Student: The target is a peptidase inhibitor of family I36 from Nonomuraea.

Target sequence: MFGIRASLLALTLALTLAGPAGAADGFGRCPDGHLCLFRDFEGNGTIAWFRAGAPNLEPFGVKDARSAWNRTGRSYCLYASPGYVVHNATVPPGHKENLNPEIAYNSVRAC

Starting nanobody, numbered sequentially along the chain: QVQLVESGGGSVQAGGSLRLSCAASGSVSSLYVMGWFRQAPGKEREGVAALFVGSRKTYYANSVKGRFTVSLDNAKNTVYLQMNSLKPEDTALYYCAAILETPNYYSGDDEPIYWGQGTQVTVSA

The two are predicted to dock like this:
Amino acid sequence: MFGIRASLLALTLALTLAGPAGAADGFGRCPDGHLCLFRDFEGNGTIAWFRAGAPNLEPFGVKDARSAWNRTGRSYCLYASPGYVVHNATVPPGHKENLNPEIAYNSVRAC
Amino acid sequence: QVQLVESGGGSVQAGGSLRLSCAASGSVSSLYVMGWFRQAPGKEREGVAALFVGSRKTYYANSVKGRFTVSLDNAKNTVYLQMNSLKPEDTALYYCAAILETPNYYSGDDEPIYWGQGTQVTVSA
Repeated sequence: MFGIRASLLALTLALTLAGPAGAADGFGRCPDGHLCLFRDFEGNGTIAWFRAGAPNLEPFGVKDARSAWNRTGRSYCLYASPGYVVHNATVPPGHKENLNPEIAYNSVRAC
Repeated sequence: QVQLVESGGGSVQAGGSLRLSCAASGSVSSLYVMGWFRQAPGKEREGVAALFVGSRKTYYANSVKGRFTVSLDNAKNTVYLQMNSLKPEDTALYYCAAILETPNYYSGDDEPIYWGQGTQVTVSA
């Protein structure tokens, strides 16, 4: 295993096999006291967090989010359209959940 | 601080039209979204239409799409809701709403929605 510098690529393959961070990059990234939205399931992917909400989720990279964790004492409503139009989901206080991937989510607010 | 004053509500027969107005005053330079909500007796308040002031993009509830049009007269800081082909199920109290631009949505402060007092729309069969 000595003579092949390309096979010492095993060290480099270990770097390429290091996928996205595991549970430490999941839901645990959500700061206390916020509603968090995640682009992917299980708290993965791009995260954004809110106290009041946002009438357009696209600038935060969490349009059509796949998971949420509500670390507040209030419910949050998710809407299909920007501007709080077409209520599609409610995330109750304390809830950590995957969101329905067949549903659009383009705005969020405490409700 | 934004004050919203609705007008233009009333009674019409099904198939008729109404135009609602919402004049904004106060801190209007930071208006970000203006919209219309409605609440029928015994129902939850629902978003009907929204307009983003900067981009002029508009969004509608499925139940009103193609019949209602939201527009903005930026010089007057007035948003309109043109309601055509009205149906009895459009009967509700209609509220104007405004959201002010804030640079930080995750701050420790809540961002209020400013509401008008509402204007009644009644559509008879």

Tutor: All the structures and binding effects here are computed rather than measured.

Student: Which direction does binding move with Y59N in the binder?

Tutor: Sharply downward, by prediction. Y59, in CDR2, rests against the target's S81 and P82, and with asparagine there the binder cannot be placed reliably. Aromatic rings stack well on proline, and a short polar amide probably cannot replace that flat surface. The starting design remains the incumbent, our best so far.

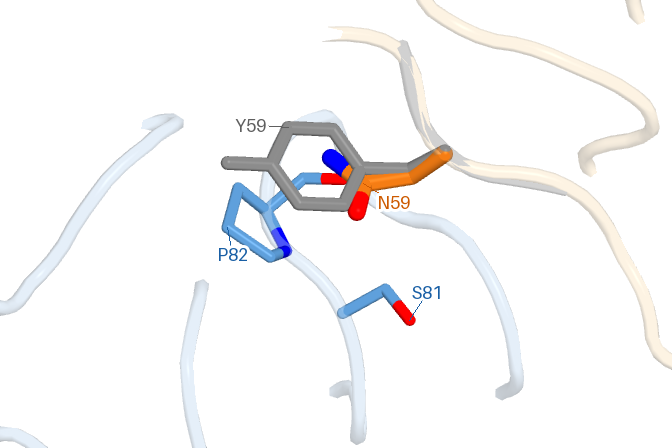
Y59N laid onto the earlier pose near target S81 and P82, with the old side chain gray, the new one orange and target residues blue. Here and below, any dashes link polar atoms that lie close in one sampled model; the text counts only contacts that most of the models share.

Student: After Y32F, how well does this binder bind?

Tutor: Probably less well than before. Y32, in CDR1, lies against the target's P55, while the variant has no dependable bound position. Phenylalanine keeps the ring and loses only the hydroxyl, so that group may matter, though the contacts don't show how. Tyrosine stays.

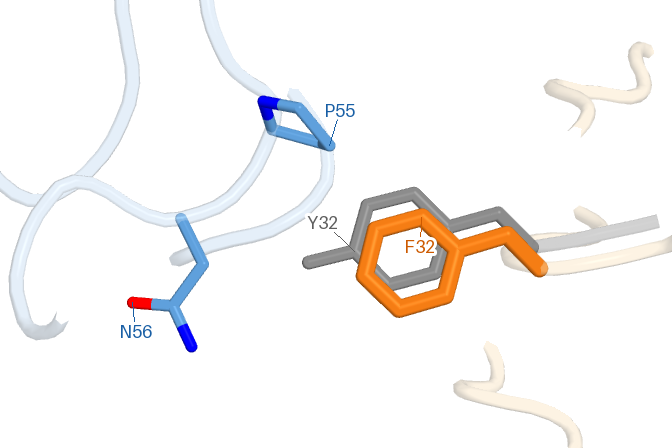
Y32F beside target P55 and N56.

Student: Does the A50G variant retain less affinity than the incumbent?

Tutor: Yes, much less is predicted. The binder's A50, in CDR2, meets the target's G83, and the variant's placement is uncertain. A target glycine lets a small methyl group come close to the backbone. Removing that methyl may leave a gap or loosen the binder's strand, so we keep alanine.

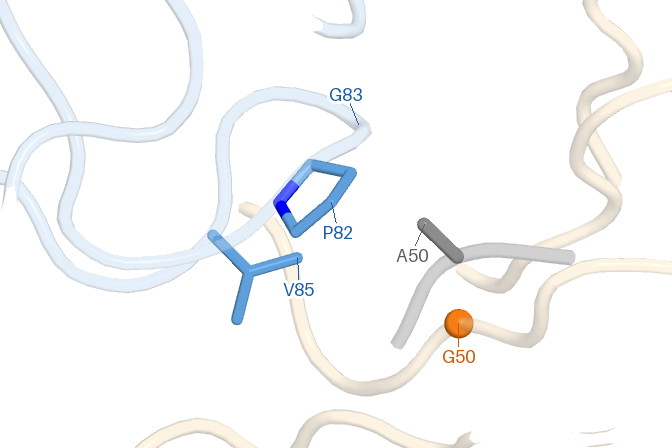
A50G with target P82, G83 and V85.

Student: Is it true, as my colleague thinks, that Y105L binds more poorly than the incumbent?

Tutor: No, predicted binding is comparable. Y105, in CDR3, only grazes the target's G53 and F60, whereas leucine settles against target R5, A54 and F60. Another sizeable hydrophobic side chain seems able to serve here, but the added contact brings no clear gain and the change is not kept.

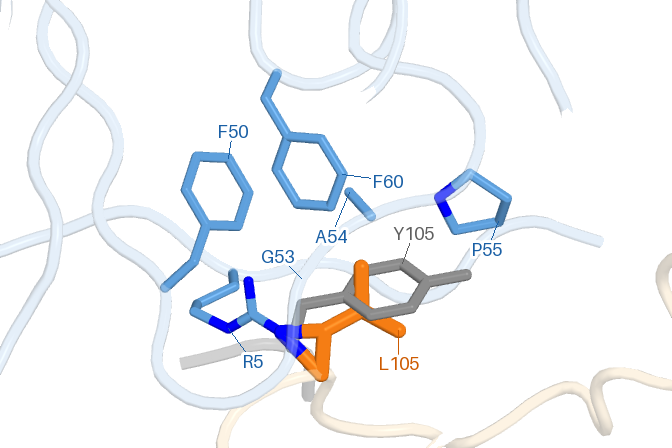
Y105L among target R5, F50, G53, A54, P55 and F60.

Student: Does Y105G improve affinity?

Tutor: No, predicted affinity drops steeply. The light contact with target G53 and F60 gives way to a complex that cannot be modelled with confidence. Since leucine is tolerated, the position probably needs some bulk, either to cover the target or to steady CDR3, which glycine would make more flexible. Y105 remains.

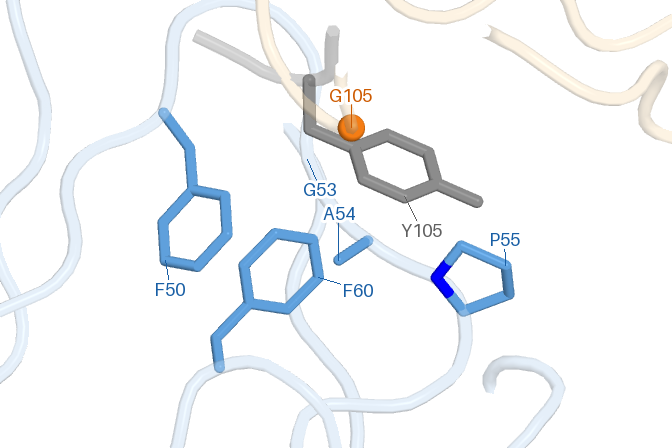
Y105G laid onto the earlier pose near target F50, G53, A54, P55 and F60.

Student: Which way does binding move with I113M?

Tutor: It stays about flat in the prediction. I113, in CDR3, touches the target's Y84 and R109, and methionine keeps only Y84. That suggests a hydrophobic neighbor for the tyrosine ring is enough, and that this contact with the arginine adds little. The incumbent stands.

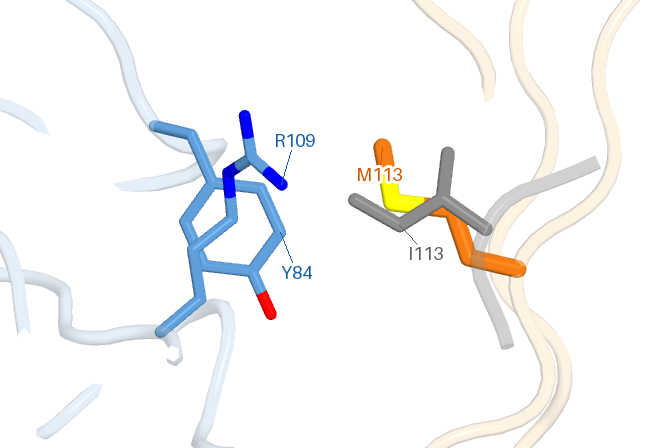
I113M beside target Y84 and R109.

Student: How well does the binder bind after E111K?

Tutor: Probably far less well. E111, in CDR3, just brushes the target's A52 and G53, yet with lysine no trustworthy arrangement emerges. Such slight contacts don't explain the loss. Reversing the charge might disturb the loop or its electrostatic fit to the target. We keep glutamate.

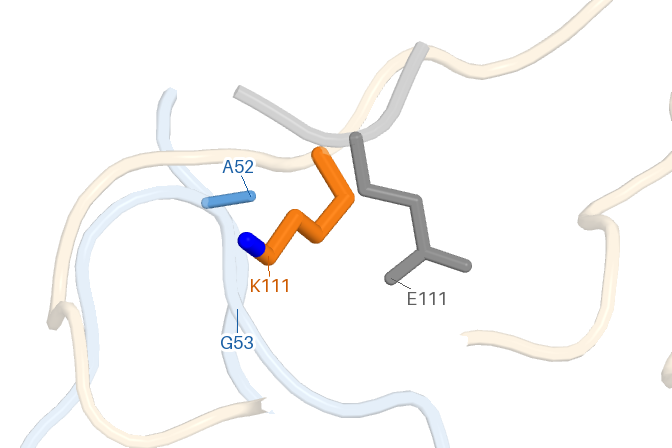
E111K laid onto the earlier pose near target A52 and G53.

Student: Does V33Y retain less affinity than the incumbent?

Tutor: No, it is predicted to hold far more. Valine at this CDR1 position reaches only the target's P55, while tyrosine spans P55, G83 and Y84. The binder also shifts on the target. Its framework residue F37 now meets target R109, and its D110, in CDR3, gains hydrogen bonds to the backbone of target R51 and A52. The larger ring probably bridges the two target loops and seats the whole binder better. This variant becomes the incumbent.

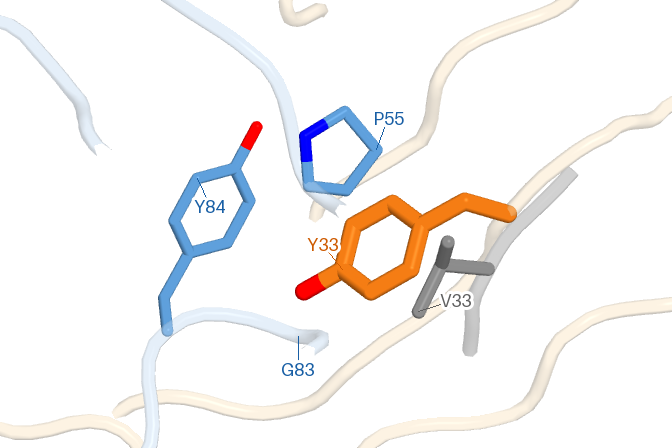
V33Y with target P55, G83 and Y84.

Student: My colleague expects A50L+Y105R+G108A to bind more poorly than the incumbent. Is that so?

Tutor: Yes, the predicted loss is large. In the incumbent, A50 touches target G83, Y105 now lies against target P59, and G108, in CDR3, skims target H34 and W49. The variant has no reliable placement. Leucine could crowd a tight spot, arginine puts charge beside a nonpolar ring, and alanine restricts the backbone. These changes come together, so none can be singled out, and none is kept.

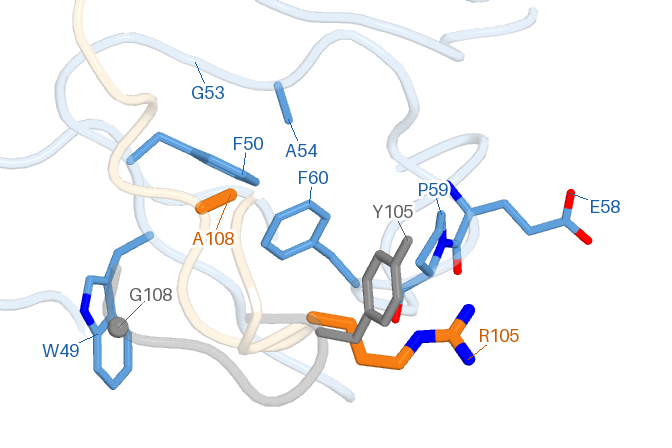
G108A and Y105R laid onto the earlier pose near target W49, F50, G53, A54, E58, P59 and F60.

Student: Does Y59F+I99V+D110F improve affinity?

Tutor: Yes, predicted affinity improves. F59 touches the target's S81 and P82, where the incumbent's tyrosine touches only P82. V99, in CDR3, keeps isoleucine's contacts with target P55 and Y84. F110 gives up the aspartate's hydrogen bonds to the backbone of target R51, A52 and G53, and leans on A54, P55 and F60 instead. This comparison alone cannot say which change helps. All three pass into the new incumbent.

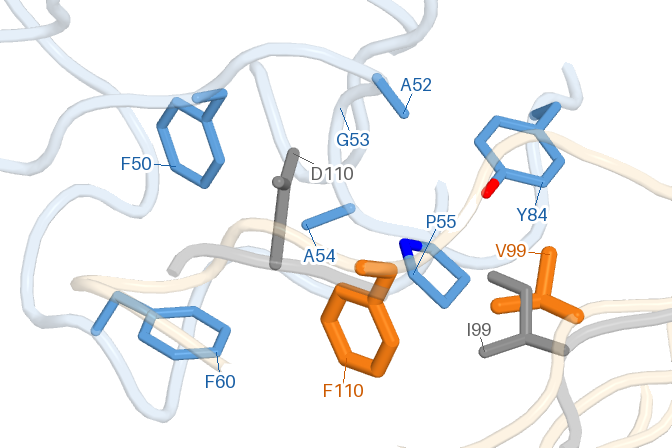
D110F and I99V among target F50, A52, G53, A54, P55, F60 and Y84.

Student: Which direction does binding move with F59P?

Tutor: Steeply downward, as modelled. Proline still touches the target's P82 but loses S81. Elsewhere, binder F37 parts from target R109, A50 from G83, and V99 from P55. Binder Y33 gains a hydrogen bond to the backbone of target G83, which evidently does not compensate. Proline lacks the aromatic face and may distort the strand, unsettling the wider interface. F59 stays.

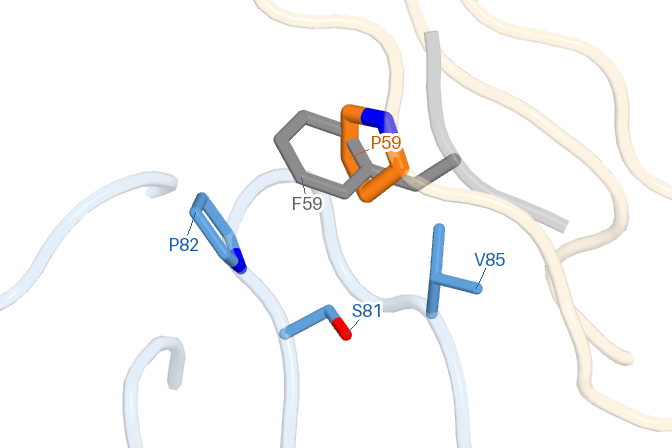
F59P near target S81, P82 and V85.

Student: After F110D, how well does it bind?

Tutor: Probably better than before. The ring's contacts with target A54, P55 and F60 go, and the restored aspartate nestles against target F50 and A52 while hydrogen bonding to the backbone of R51, A52 and G53. A carboxylate is well suited to accepting bonds from a loop's backbone amides. Binder Y105 also regains target P59, and binder G108 forms a backbone-to-backbone hydrogen bond with target W49.

This variant becomes the incumbent. It also suggests that the earlier gain comes from Y59F+I99V in spite of D110F, though that pair remains unseparated.

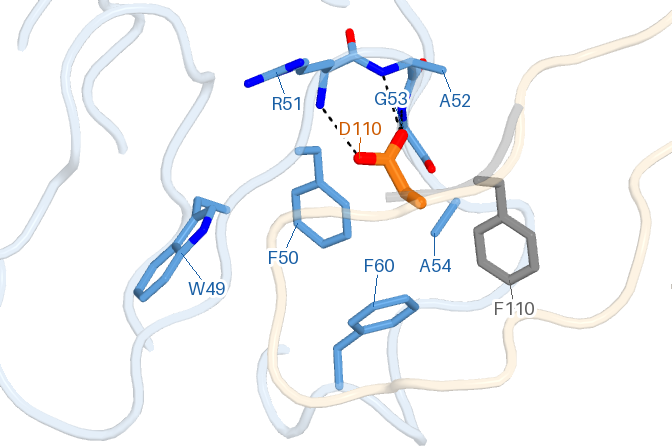
F110D with target W49, F50, R51, A52, G53, A54 and F60.

Student: Does F52Y retain less affinity than the incumbent?

Tutor: Yes, far less, by prediction. The binder's F52, in CDR2, sits among the target's P55, N56, P82 and G83, and the tyrosine variant cannot be positioned with any certainty. The site looks enclosed, so an added hydroxyl may clash or be buried without a partner. We keep phenylalanine.

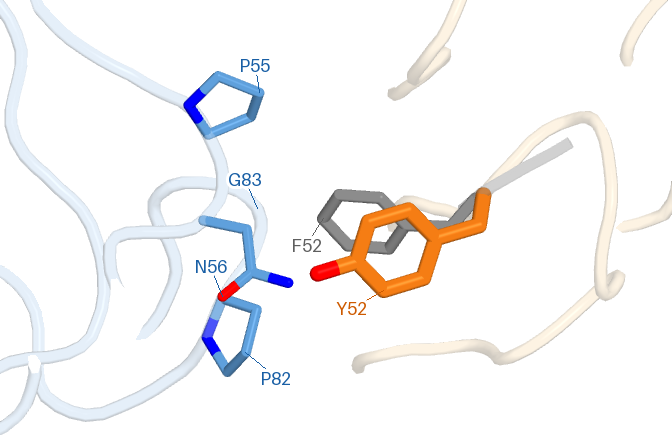
F52Y laid onto the earlier pose among target P55, N56, P82 and G83.

Student: Is my colleague right that Y33W binds more poorly than the incumbent?

Tutor: Yes, it is predicted to be weaker. Tryptophan touches the same target residues, P55, G83 and Y84, and binder D110 adds contact with target R51. But binder S107 loses its contact with target W49, and G108 loses its backbone hydrogen bond to that residue. The bulkier ring may nudge CDR3 out of place, so Y33 is retained.

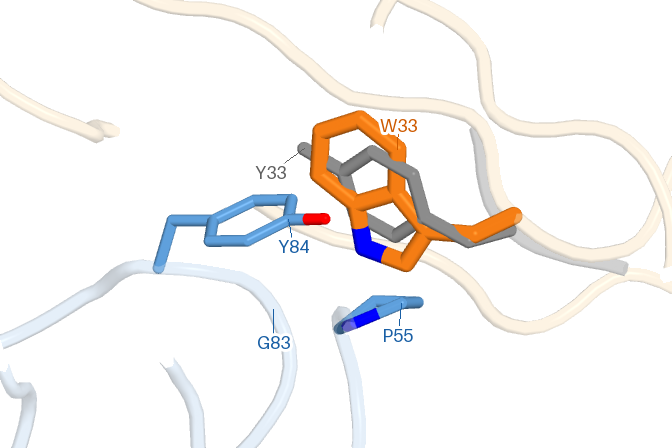
Y33W against target P55, G83 and Y84.

Student: Does T102I improve affinity?

Tutor: No, computed affinity is steady. T102, in CDR3, hardly reaches the target's F60, and isoleucine makes fuller hydrophobic contact with it. Meanwhile binder S107 and G108 again lose their hold on target W49. The gain and the loss may cancel, and the incumbent is unchanged.

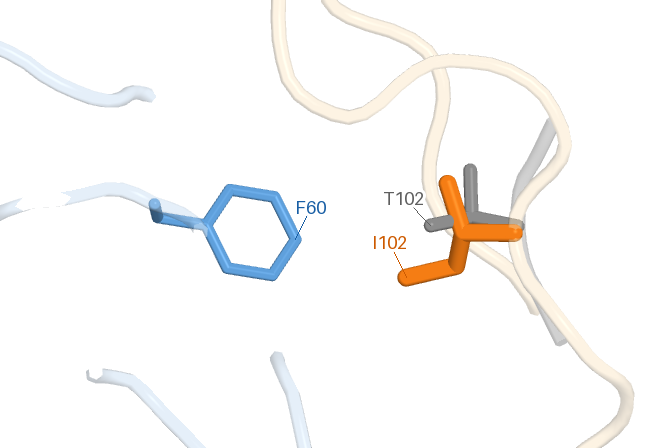
T102I beside target F60.

Student: Which way does binding move with F59W?

Tutor: Far downward in the prediction. Phenylalanine lies on the target's S81 and P82, but tryptophan leaves the binding geometry unresolved. Given the results with asparagine and proline, this spot seems to suit a six-membered aromatic ring, with the larger indole perhaps too wide. F59 remains.

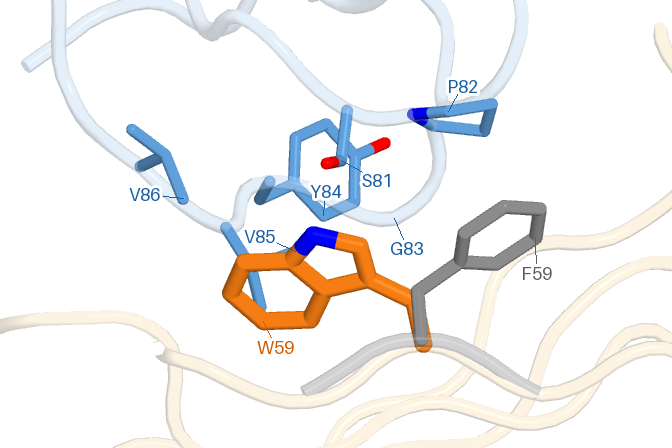
F59W laid onto the earlier pose near target S81, P82, G83, Y84, V85 and V86.

Student: And after Y33N, how well does it bind?

Tutor: Probably much less well. Tyrosine's contacts with target P55, G83 and Y84 give way to a complex too uncertain to interpret. Asparagine is likely too short and polar to span that surface. With valine apparently too small and tryptophan too large, tyrosine is the best fit of those tried, and it stays.

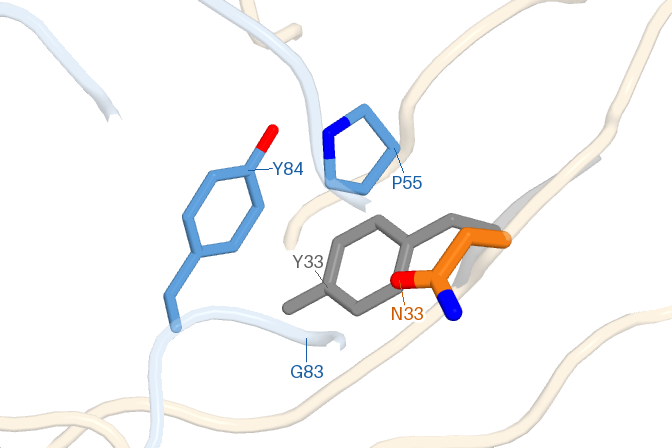
Y33N laid onto the earlier pose near target P55, G83 and Y84.

Student: Which design is best overall?

Tutor: The incumbent, which differs from the start by V33Y+Y59F+I99V. It is predicted to bind far better than the starting nanobody, and its interface is modelled with confidence.

Its sequence is: QVQLVESGGGSVQAGGSLRLSCAASGSVSSLYYMGWFRQAPGKEREGVAALFVGSRKTFYANSVKGRFTVSLDNAKNTVYLQMNSLKPEDTALYYCAAVLETPNYYSGDDEPIYWGQGTQVTVSA

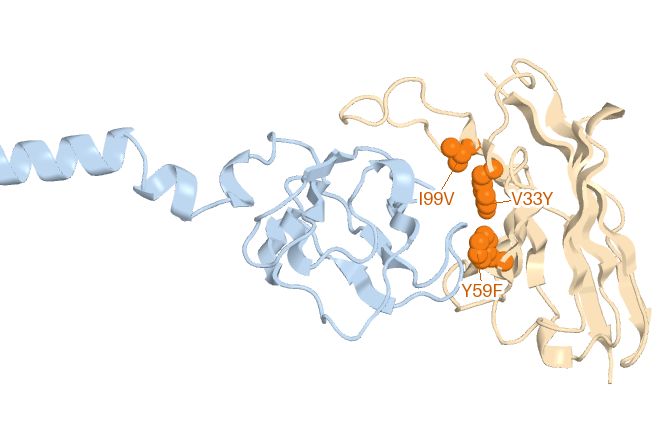
The whole final complex, with the target pale blue, the binder pale orange and the side chains that differ from the start as orange spheres.

Student: What does this target want from a binder?

Tutor: The predictions favor closely fitted aromatic rings over the target loops that carry P55 and S81 through Y84. That means tyrosine at binder positions 32 and 33, phenylalanine at 52, and phenylalanine or tyrosine at 59, with a small alanine at 50 facing target G83. Hydrophobic binder residues complete the patch, with V99 by target P55, and F37 and I113 by target Y84 and R109.

Along target W49 through G53, they favor backbone hydrogen bonds, made by the binder's aspartate at 110 and glycine at 108. Binder position 105, near target P59 and F60, seems to need hydrophobic bulk, and glutamate is preferred to lysine at 111.

They disfavor glycine at binder positions 50 and 105, asparagine or tryptophan at 33 and 59, proline at 59, and phenylalanine in place of the aspartate at 110. Even removing the hydroxyl at 32 or adding one at 52 is predicted to weaken binding.